# Side-chain changes in a minibinder modelled against a Fusobacteriaceae phosphoesterase

The target was a phosphoesterase from Fusobacteriaceae.

Target sequence: MKILVISDSHGRSEYIIEAIEKEKPDLIISGGDYSEDAEEISFAFSDLPFEIVRGNCDFYDMKHRDELTLDILGKKIFITHGHLYGVKSTYGKIESQGEKIGADIVIFGHTHKPYLEKKSLVTLFNPGALMNKEYGLINIFQDSVDFIHKKI

Starting minibinder sequence: MEMEVRLSPESGEEMEELLRRALERLGGEDLYLEVRRRGDRYIFRVYPVRDEPSVFFSYRRFVRLMRRVARYLLRREGRDHGSVRFRFRRHQ

All structures were predicted, and every statement about binding was derived from those models rather than from measurement.

## The binder helices opposite target F43

The first mutant changed L to I at position 65 and was predicted to bind about as tightly as the starting design. L65, in the binder's second helix, had rested against target I41. The isoleucine lay against target E40 and F43 instead, and binder R21 gained a contact with target A44. One hydrophobic side chain seemed able to stand in for another here, and the starting design remained the current lead.

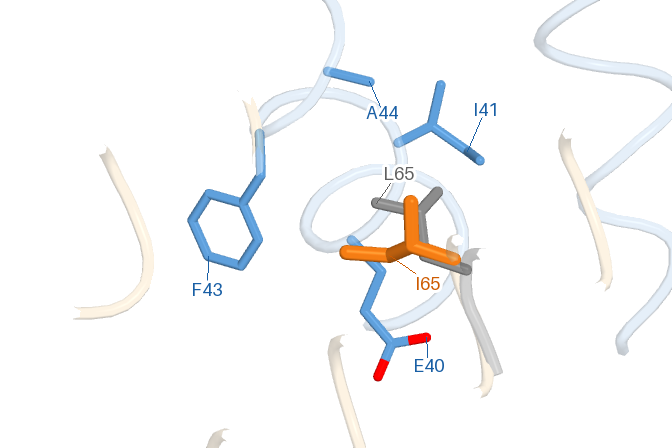
L to I at binder position 65 near target E40, I41, F43 and A44, with the old side chain in gray, the new one in orange and target residues in blue. These views use one predicted model apiece and draw its polar contacts as dashes; the discussion ignores those that don't recur across predictions.

Changing R to H at position 61 gave a far poorer predicted binder. R61, also in the second helix, had formed salt bridges with target E39 and E40 while lying against target F43. The mutant could not be placed reliably on the target. Histidine is shorter than arginine and mostly uncharged at neutral pH, so it probably could not serve this acidic patch. The change was dropped.

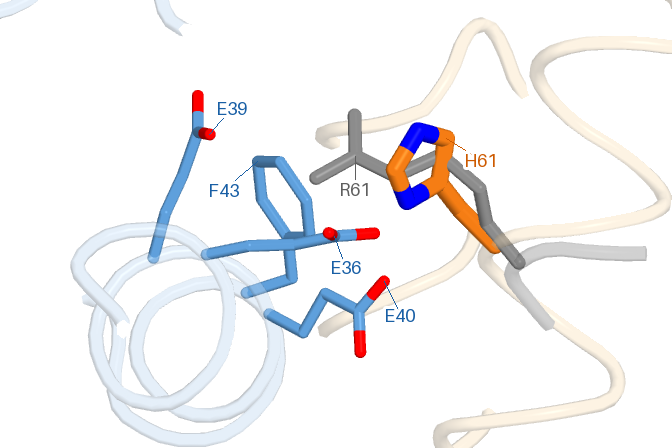
R to H at binder position 61, with target E36, E39, E40 and F43.

The next mutant combined A to L at position 22 with R to K at position 25, and it was predicted to bind more weakly. In the first helix, A22 had nestled against target F43 and A44, with a hydrogen bond between its backbone and that of F43. The leucine touched only A44. The lysine retained the contact of R25 with target F43 but lacked its hydrogen bond to the backbone of target S42.

Elsewhere, binder L18 lost target A44 and F45, and binder R61 lost its salt bridge to target E39. New contacts from binder R21 to target A44 and from binder R61 to target E40 evidently did not compensate. A bulkier residue at position 22 may have pushed the helix away, although the effects of the changes could not be separated. Neither was kept.

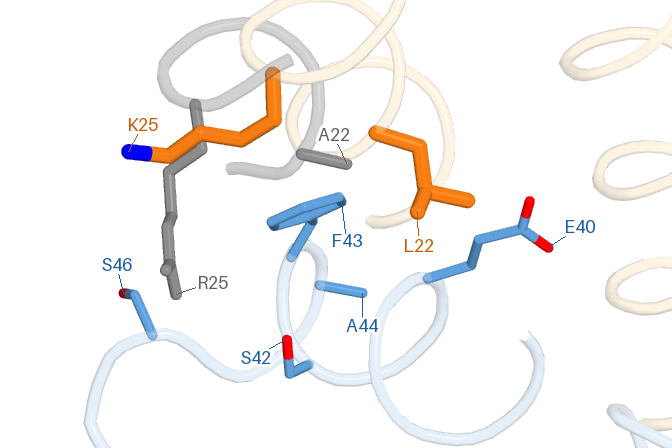
A to L at binder position 22 and R to K at position 25, with target E40, S42, F43, A44 and S46.

With L to V at position 26, predicted binding was much weaker. L26 in the first helix had leaned on the ring of target F43, and the mutant yielded no dependable model of the complex. Valine may have been too short to reach the ring, and it also suits a helix less well than leucine. L26 was retained.

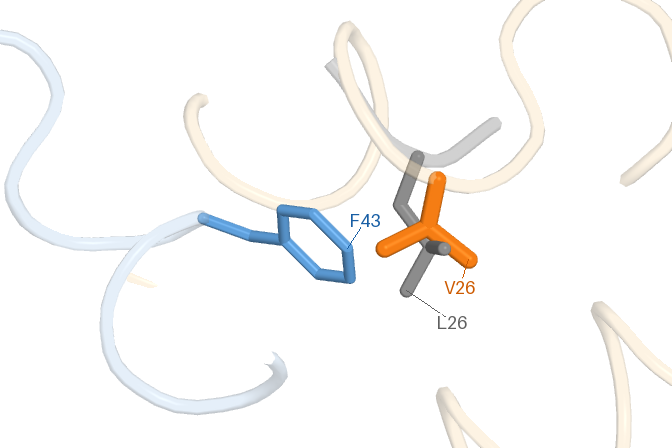
L to V at binder position 26, beside target F43.

## Along the binder's second helix

A change of R to Y at position 71 left predicted binding about the same. R71 had lain against target E14 and formed a salt bridge with it, but it had also sat near the like-charged target R12. Tyrosine preserved the contact with E14 without either charge interaction, and binder R68 lost a hydrogen bond to the backbone of target G11. Lost attraction and relieved repulsion may have roughly cancelled. The current lead was unchanged.

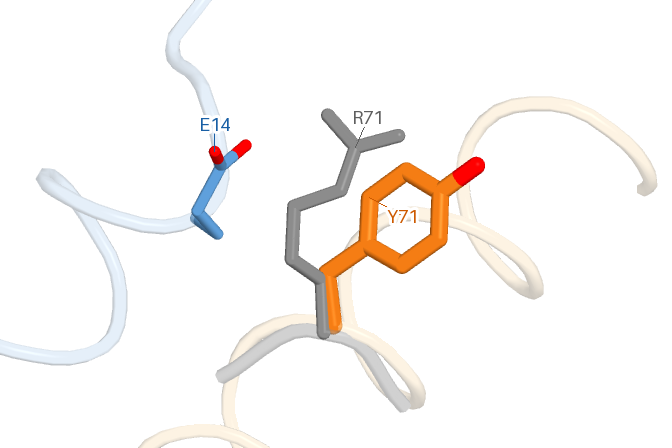
R to Y at binder position 71, beside target E14.

Pairing L to I at position 18 with L to P at position 65 produced a much poorer predicted binder. L18 in the first helix had covered target A44 and F45, while L65 had met target I41. No trustworthy binding arrangement emerged for the mutant. Proline lacks the backbone NH needed within a helix and was a plausible cause, but the change at position 18 was never tested alone. Both were discarded.

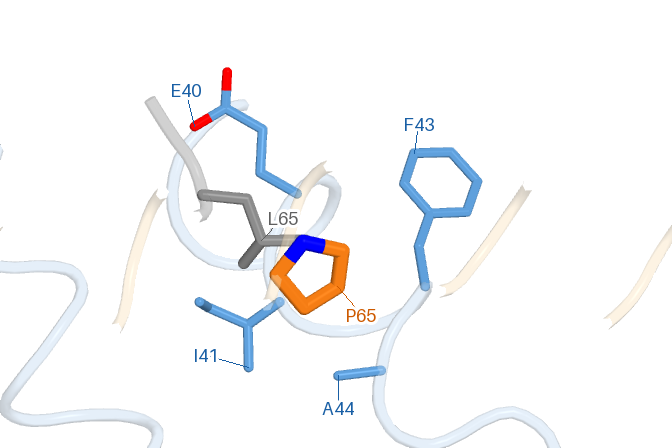
L to P at binder position 65, with target E40, I41, F43 and A44.

The mutant carrying R to N at position 61 was predicted to bind far more weakly. Its position on the target was too uncertain for contacts to be assigned. Asparagine can form hydrogen bonds, but it is short and neutral, and could not reproduce the salt bridges from R61 to target E39 and E40. Polarity alone appeared insufficient, and the arginine stayed.

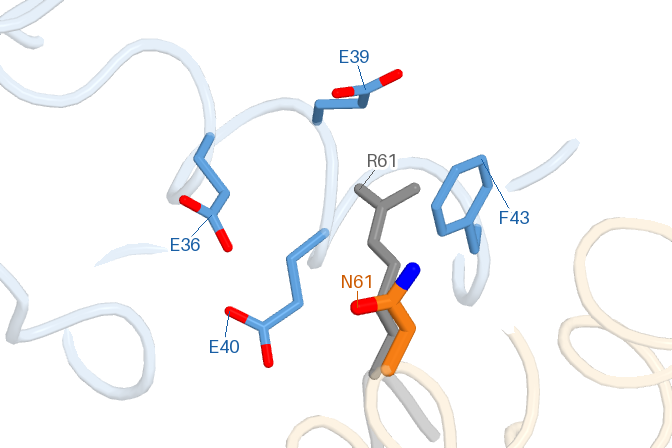
R to N at binder position 61, with target E36, E39, E40 and F43.

When R to F at position 71 was combined with R to L at position 75, predicted binding weakened sharply. The arginines had formed salt bridges with target E14 and E18, respectively, despite the nearby positive charges of target R12 and K133. The mutant had no reliably modelled interface. Because tyrosine had been tolerated at position 71, the loss of R75, or of both charges together, seemed a likelier cause than an aromatic ring at 71. Neither change was carried forward.

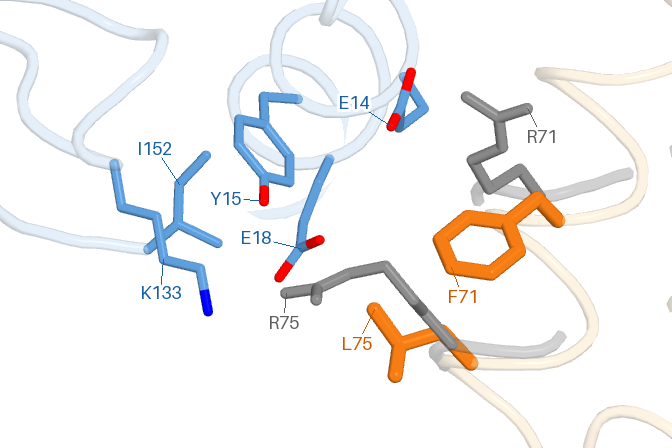
R to F at binder position 71 and R to L at position 75, with target E14, Y15, E18, K133 and I152.

## Binder positions facing target residues 39 to 46

Changing R to W at position 21 made the design a far poorer predicted binder. R21 in the first helix had only grazed target F43, A44 and S46, so its contacts offered little explanation. The mutant could not be positioned with confidence, possibly because the large, rigid indole did not fit where a flexible arginine could bend aside. The change was not adopted.

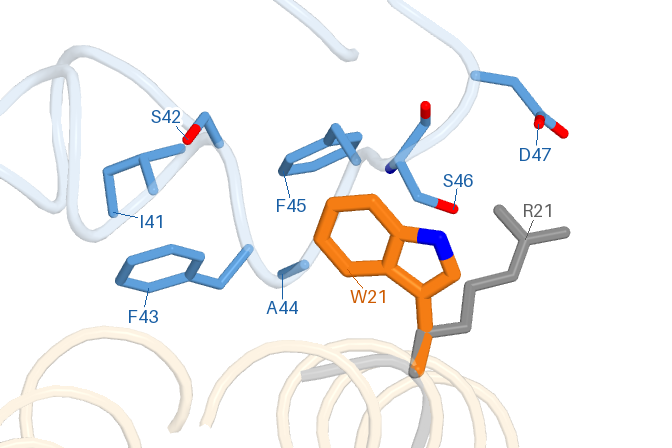
R to W at binder position 21, laid onto the earlier design's pose, with target residues I41 through D47.

Much weaker binding was predicted for R to F at position 61, and the models gave no clear placement for this mutant. Phenylalanine could in principle have preserved the contact of R61 with target F43, but it offered no charge to target E39 and E40. As with histidine and asparagine, the loss of a long, positive side chain was the simplest interpretation. R61 was again retained.

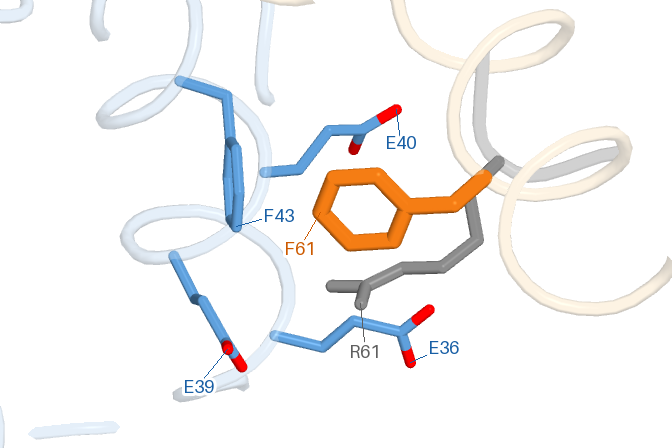
R to F at binder position 61, with target E36, E39, E40 and F43.

The mutant with R to N at position 21 was predicted to bind more tightly. Where arginine had merely brushed the surface, asparagine settled against target A44 and formed a hydrogen bond to its backbone. Taken with the tryptophan result, this suggested that the site suited a compact polar side chain. The mutant became the current lead.

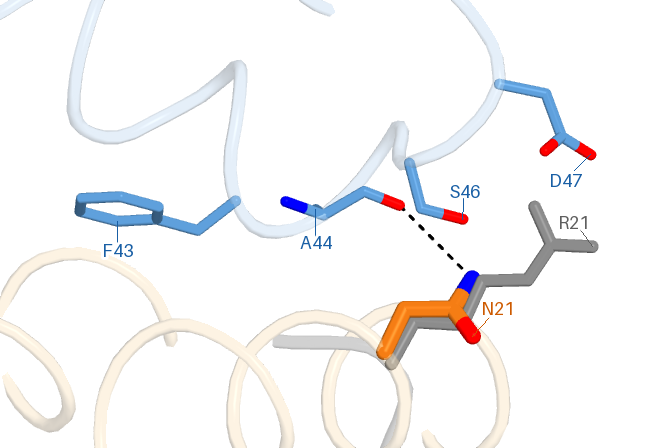
R to N at binder position 21, with target F43, A44, S46 and D47.

Combining L to A at position 26 with R to Y at position 61 gave a design predicted to bind far more weakly than the current lead. Both original residues had touched target F43, and R61 had also paired with target E39 and E40. No credible complex was obtained. Shortening residue 26 and removing the charge at 61 had each been unfavorable before, so either could have been responsible. Both changes were dropped.

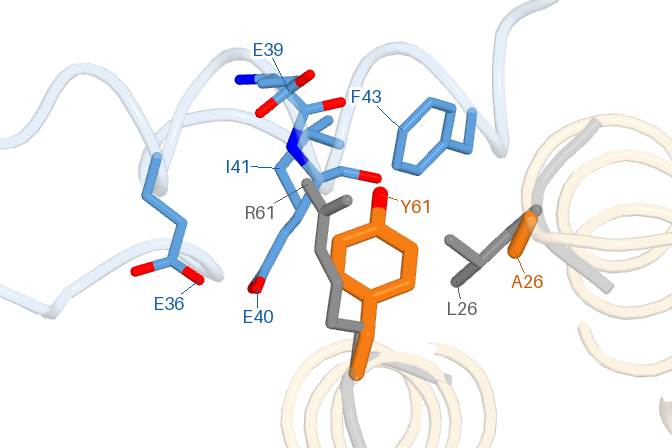
L to A at binder position 26 and R to Y at position 61, laid onto the earlier design's pose, with target E36, E39, E40, I41 and F43.

## Positions near target residues 11 to 21 and around the interface

A change of R to A at position 68 yielded a far better predicted binder. R68 in the second helix had formed a salt bridge with target E14, donated a hydrogen bond to the backbone of target G11 and touched target S13. Alanine kept only the S13 contact, and binder N21 also lost its hydrogen bond to target A44. However, binder R64, L65 and V69 gained contacts with target E40, A44 and I17, respectively. Removing the long side chain probably let the helix sit more closely, which seemed to outweigh the lost polar interactions. This mutant, which still carried N21, became the current lead.

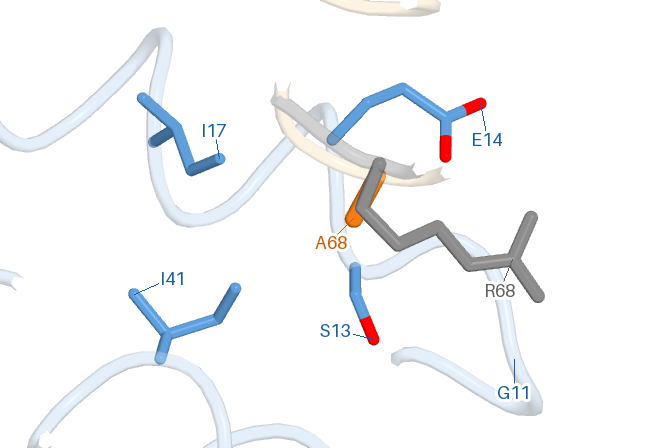
R to A at binder position 68, with target G11, S13, E14, I17 and I41.

Predicted binding was essentially unaltered by F to P at position 88. This position lay in a binder loop, and neither residue made consistent contact with the target, which probably explained the tolerance. The current lead kept F88.

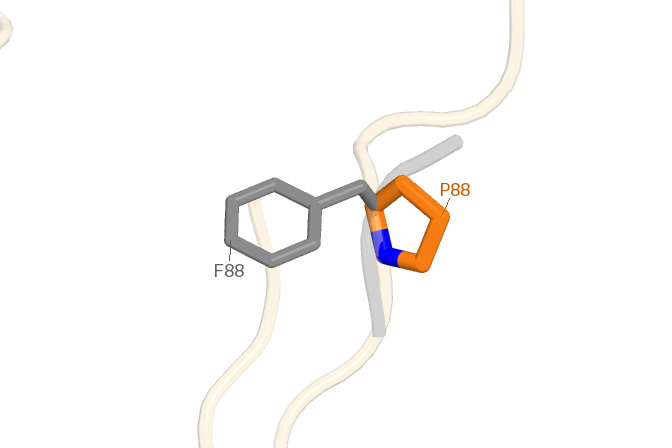
F to P at binder position 88, with no target residue close enough to be drawn.

Tighter binding was predicted when E to R at position 14 was introduced together with L to V at position 65. Binder E14, in the first helix, had been close to the like-charged target E21, and arginine replaced that repulsion with a salt bridge. V65 touched target E40, whereas the leucine had touched target I41 and A44.

Binder N21 also regained its hydrogen bond to target A44, binder R61 added a close contact with target E40, and binder R25 lost its hydrogen bond to target S42. The charge reversal was chemically sensible, but neither change was tested alone, so neither could be given the credit. Both were carried into the current lead.

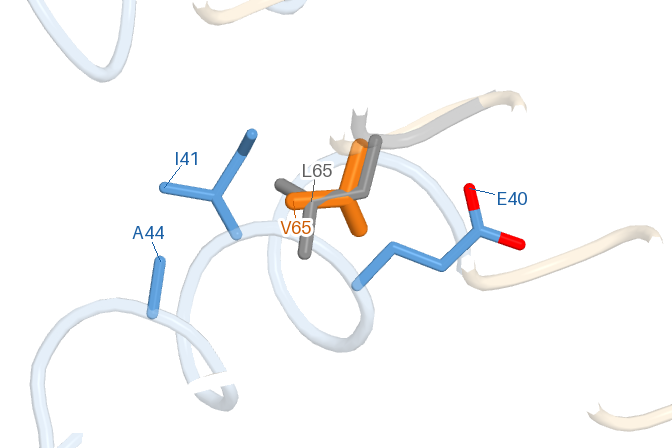
L to V at binder position 65, with target E40, I41 and A44.

The mutant with R to E at position 25 was neither a better nor a poorer predicted binder. In the current lead, R25 lay against target F43 and S46 and formed a hydrogen bond to the S46 backbone. Glutamate lost that bond but still touched both residues, suggesting that neither the bond nor the positive charge was essential. The change was not kept.

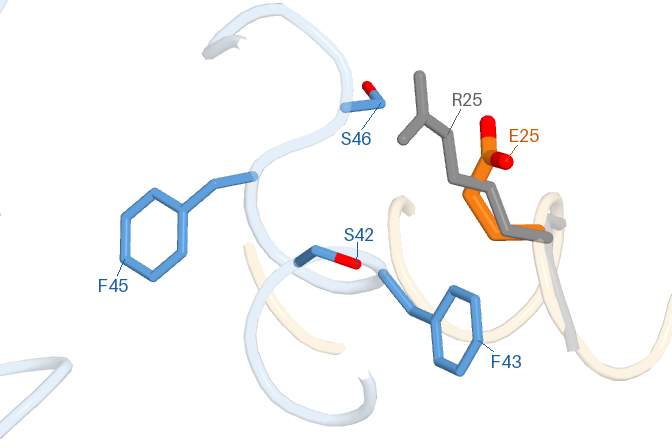
R to E at binder position 25, with target S42, F43, F45 and S46.

Changing D to E at position 40 made no appreciable difference to predicted binding. Neither acidic side chain in this binder loop engaged the target consistently. Binder R25 recovered its hydrogen bond to target S42 without evident benefit, and the current lead stayed as it was.

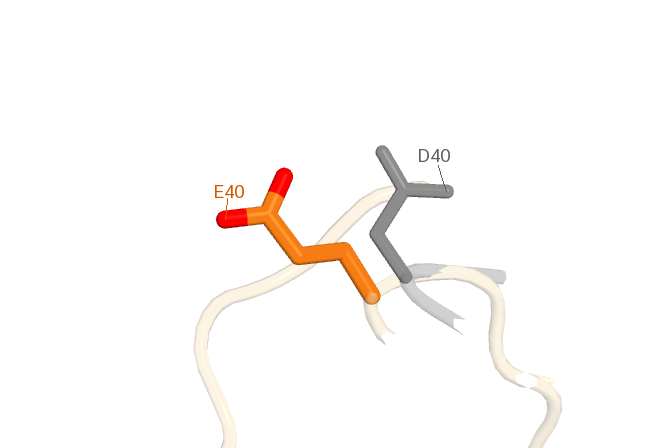
D to E at binder position 40, with no target residue close enough to be drawn.

With A to V at position 70, the design was predicted to bind about as tightly as the current lead. Although this position belonged to the second helix, neither side chain maintained contact with the target, so the added bulk presumably had little effect on the interface. A70 was retained.

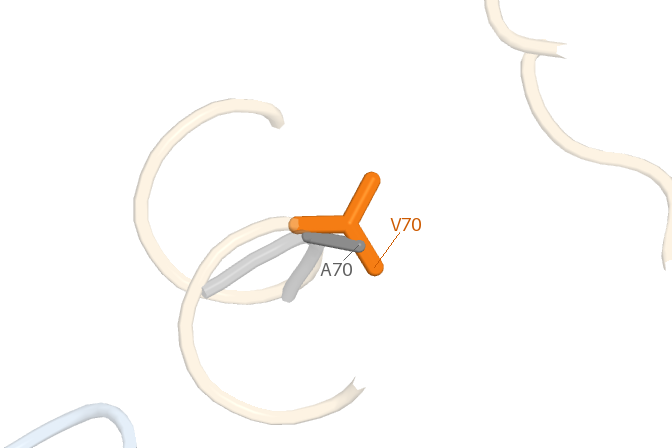
A to V at binder position 70, with no target residue close enough to be drawn.

## The complete interface

The best design overall carried E to R at position 14, R to N at position 21, L to V at position 65 and R to A at position 68. It was predicted to bind far more tightly than the starting design, and its interface was modelled with confidence.

Final minibinder sequence: MEMEVRLSPESGERMEELLRNALERLGGEDLYLEVRRRGDRYIFRVYPVRDEPSVFFSYRRFVRVMRAVARYLLRREGRDHGSVRFRFRRHQ

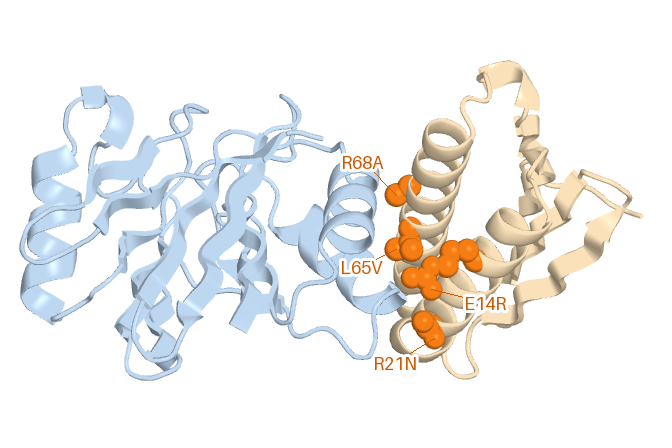
The whole final complex, with the target in pale blue, the binder in pale orange and the side chains that differ from the start as orange spheres.

## What the target wants from a binder

The predictions favored close hydrophobic coverage of target F43, A44 and F45. Binder L18, A22 and L26 supplied it, with leucine preferred over valine at 26 and a small residue probably useful at 22. Position 21 favored a compact polar asparagine against target A44, while position 25 accepted either arginine or glutamate.

The target's glutamates were matched with long, positive side chains. Binder R61, paired with target E39 and E40, tolerated none of the replacements tried. Binder R64 paired with target E36 and E40, R75 with target E18, and R14 with target E21, although these arginines were not tested individually.

In the middle of the second helix, the models favored close fit over additional charge, most clearly with alanine at position 68. Position 65 accommodated leucine, isoleucine or valine, and position 71 accepted tyrosine. Binder V69 and Y72, both untested, covered target I17, with the tyrosine also reaching target E14, E18 and E21.

The predictions argued against losing the charge at 61, shortening residue 26, placing tryptophan at 21 or retaining arginine at 68. Combinations that put proline at 65, put leucine at 22 or removed the charges at both 71 and 75 were also disfavored. Changes away from the contact surface offered no predicted gain.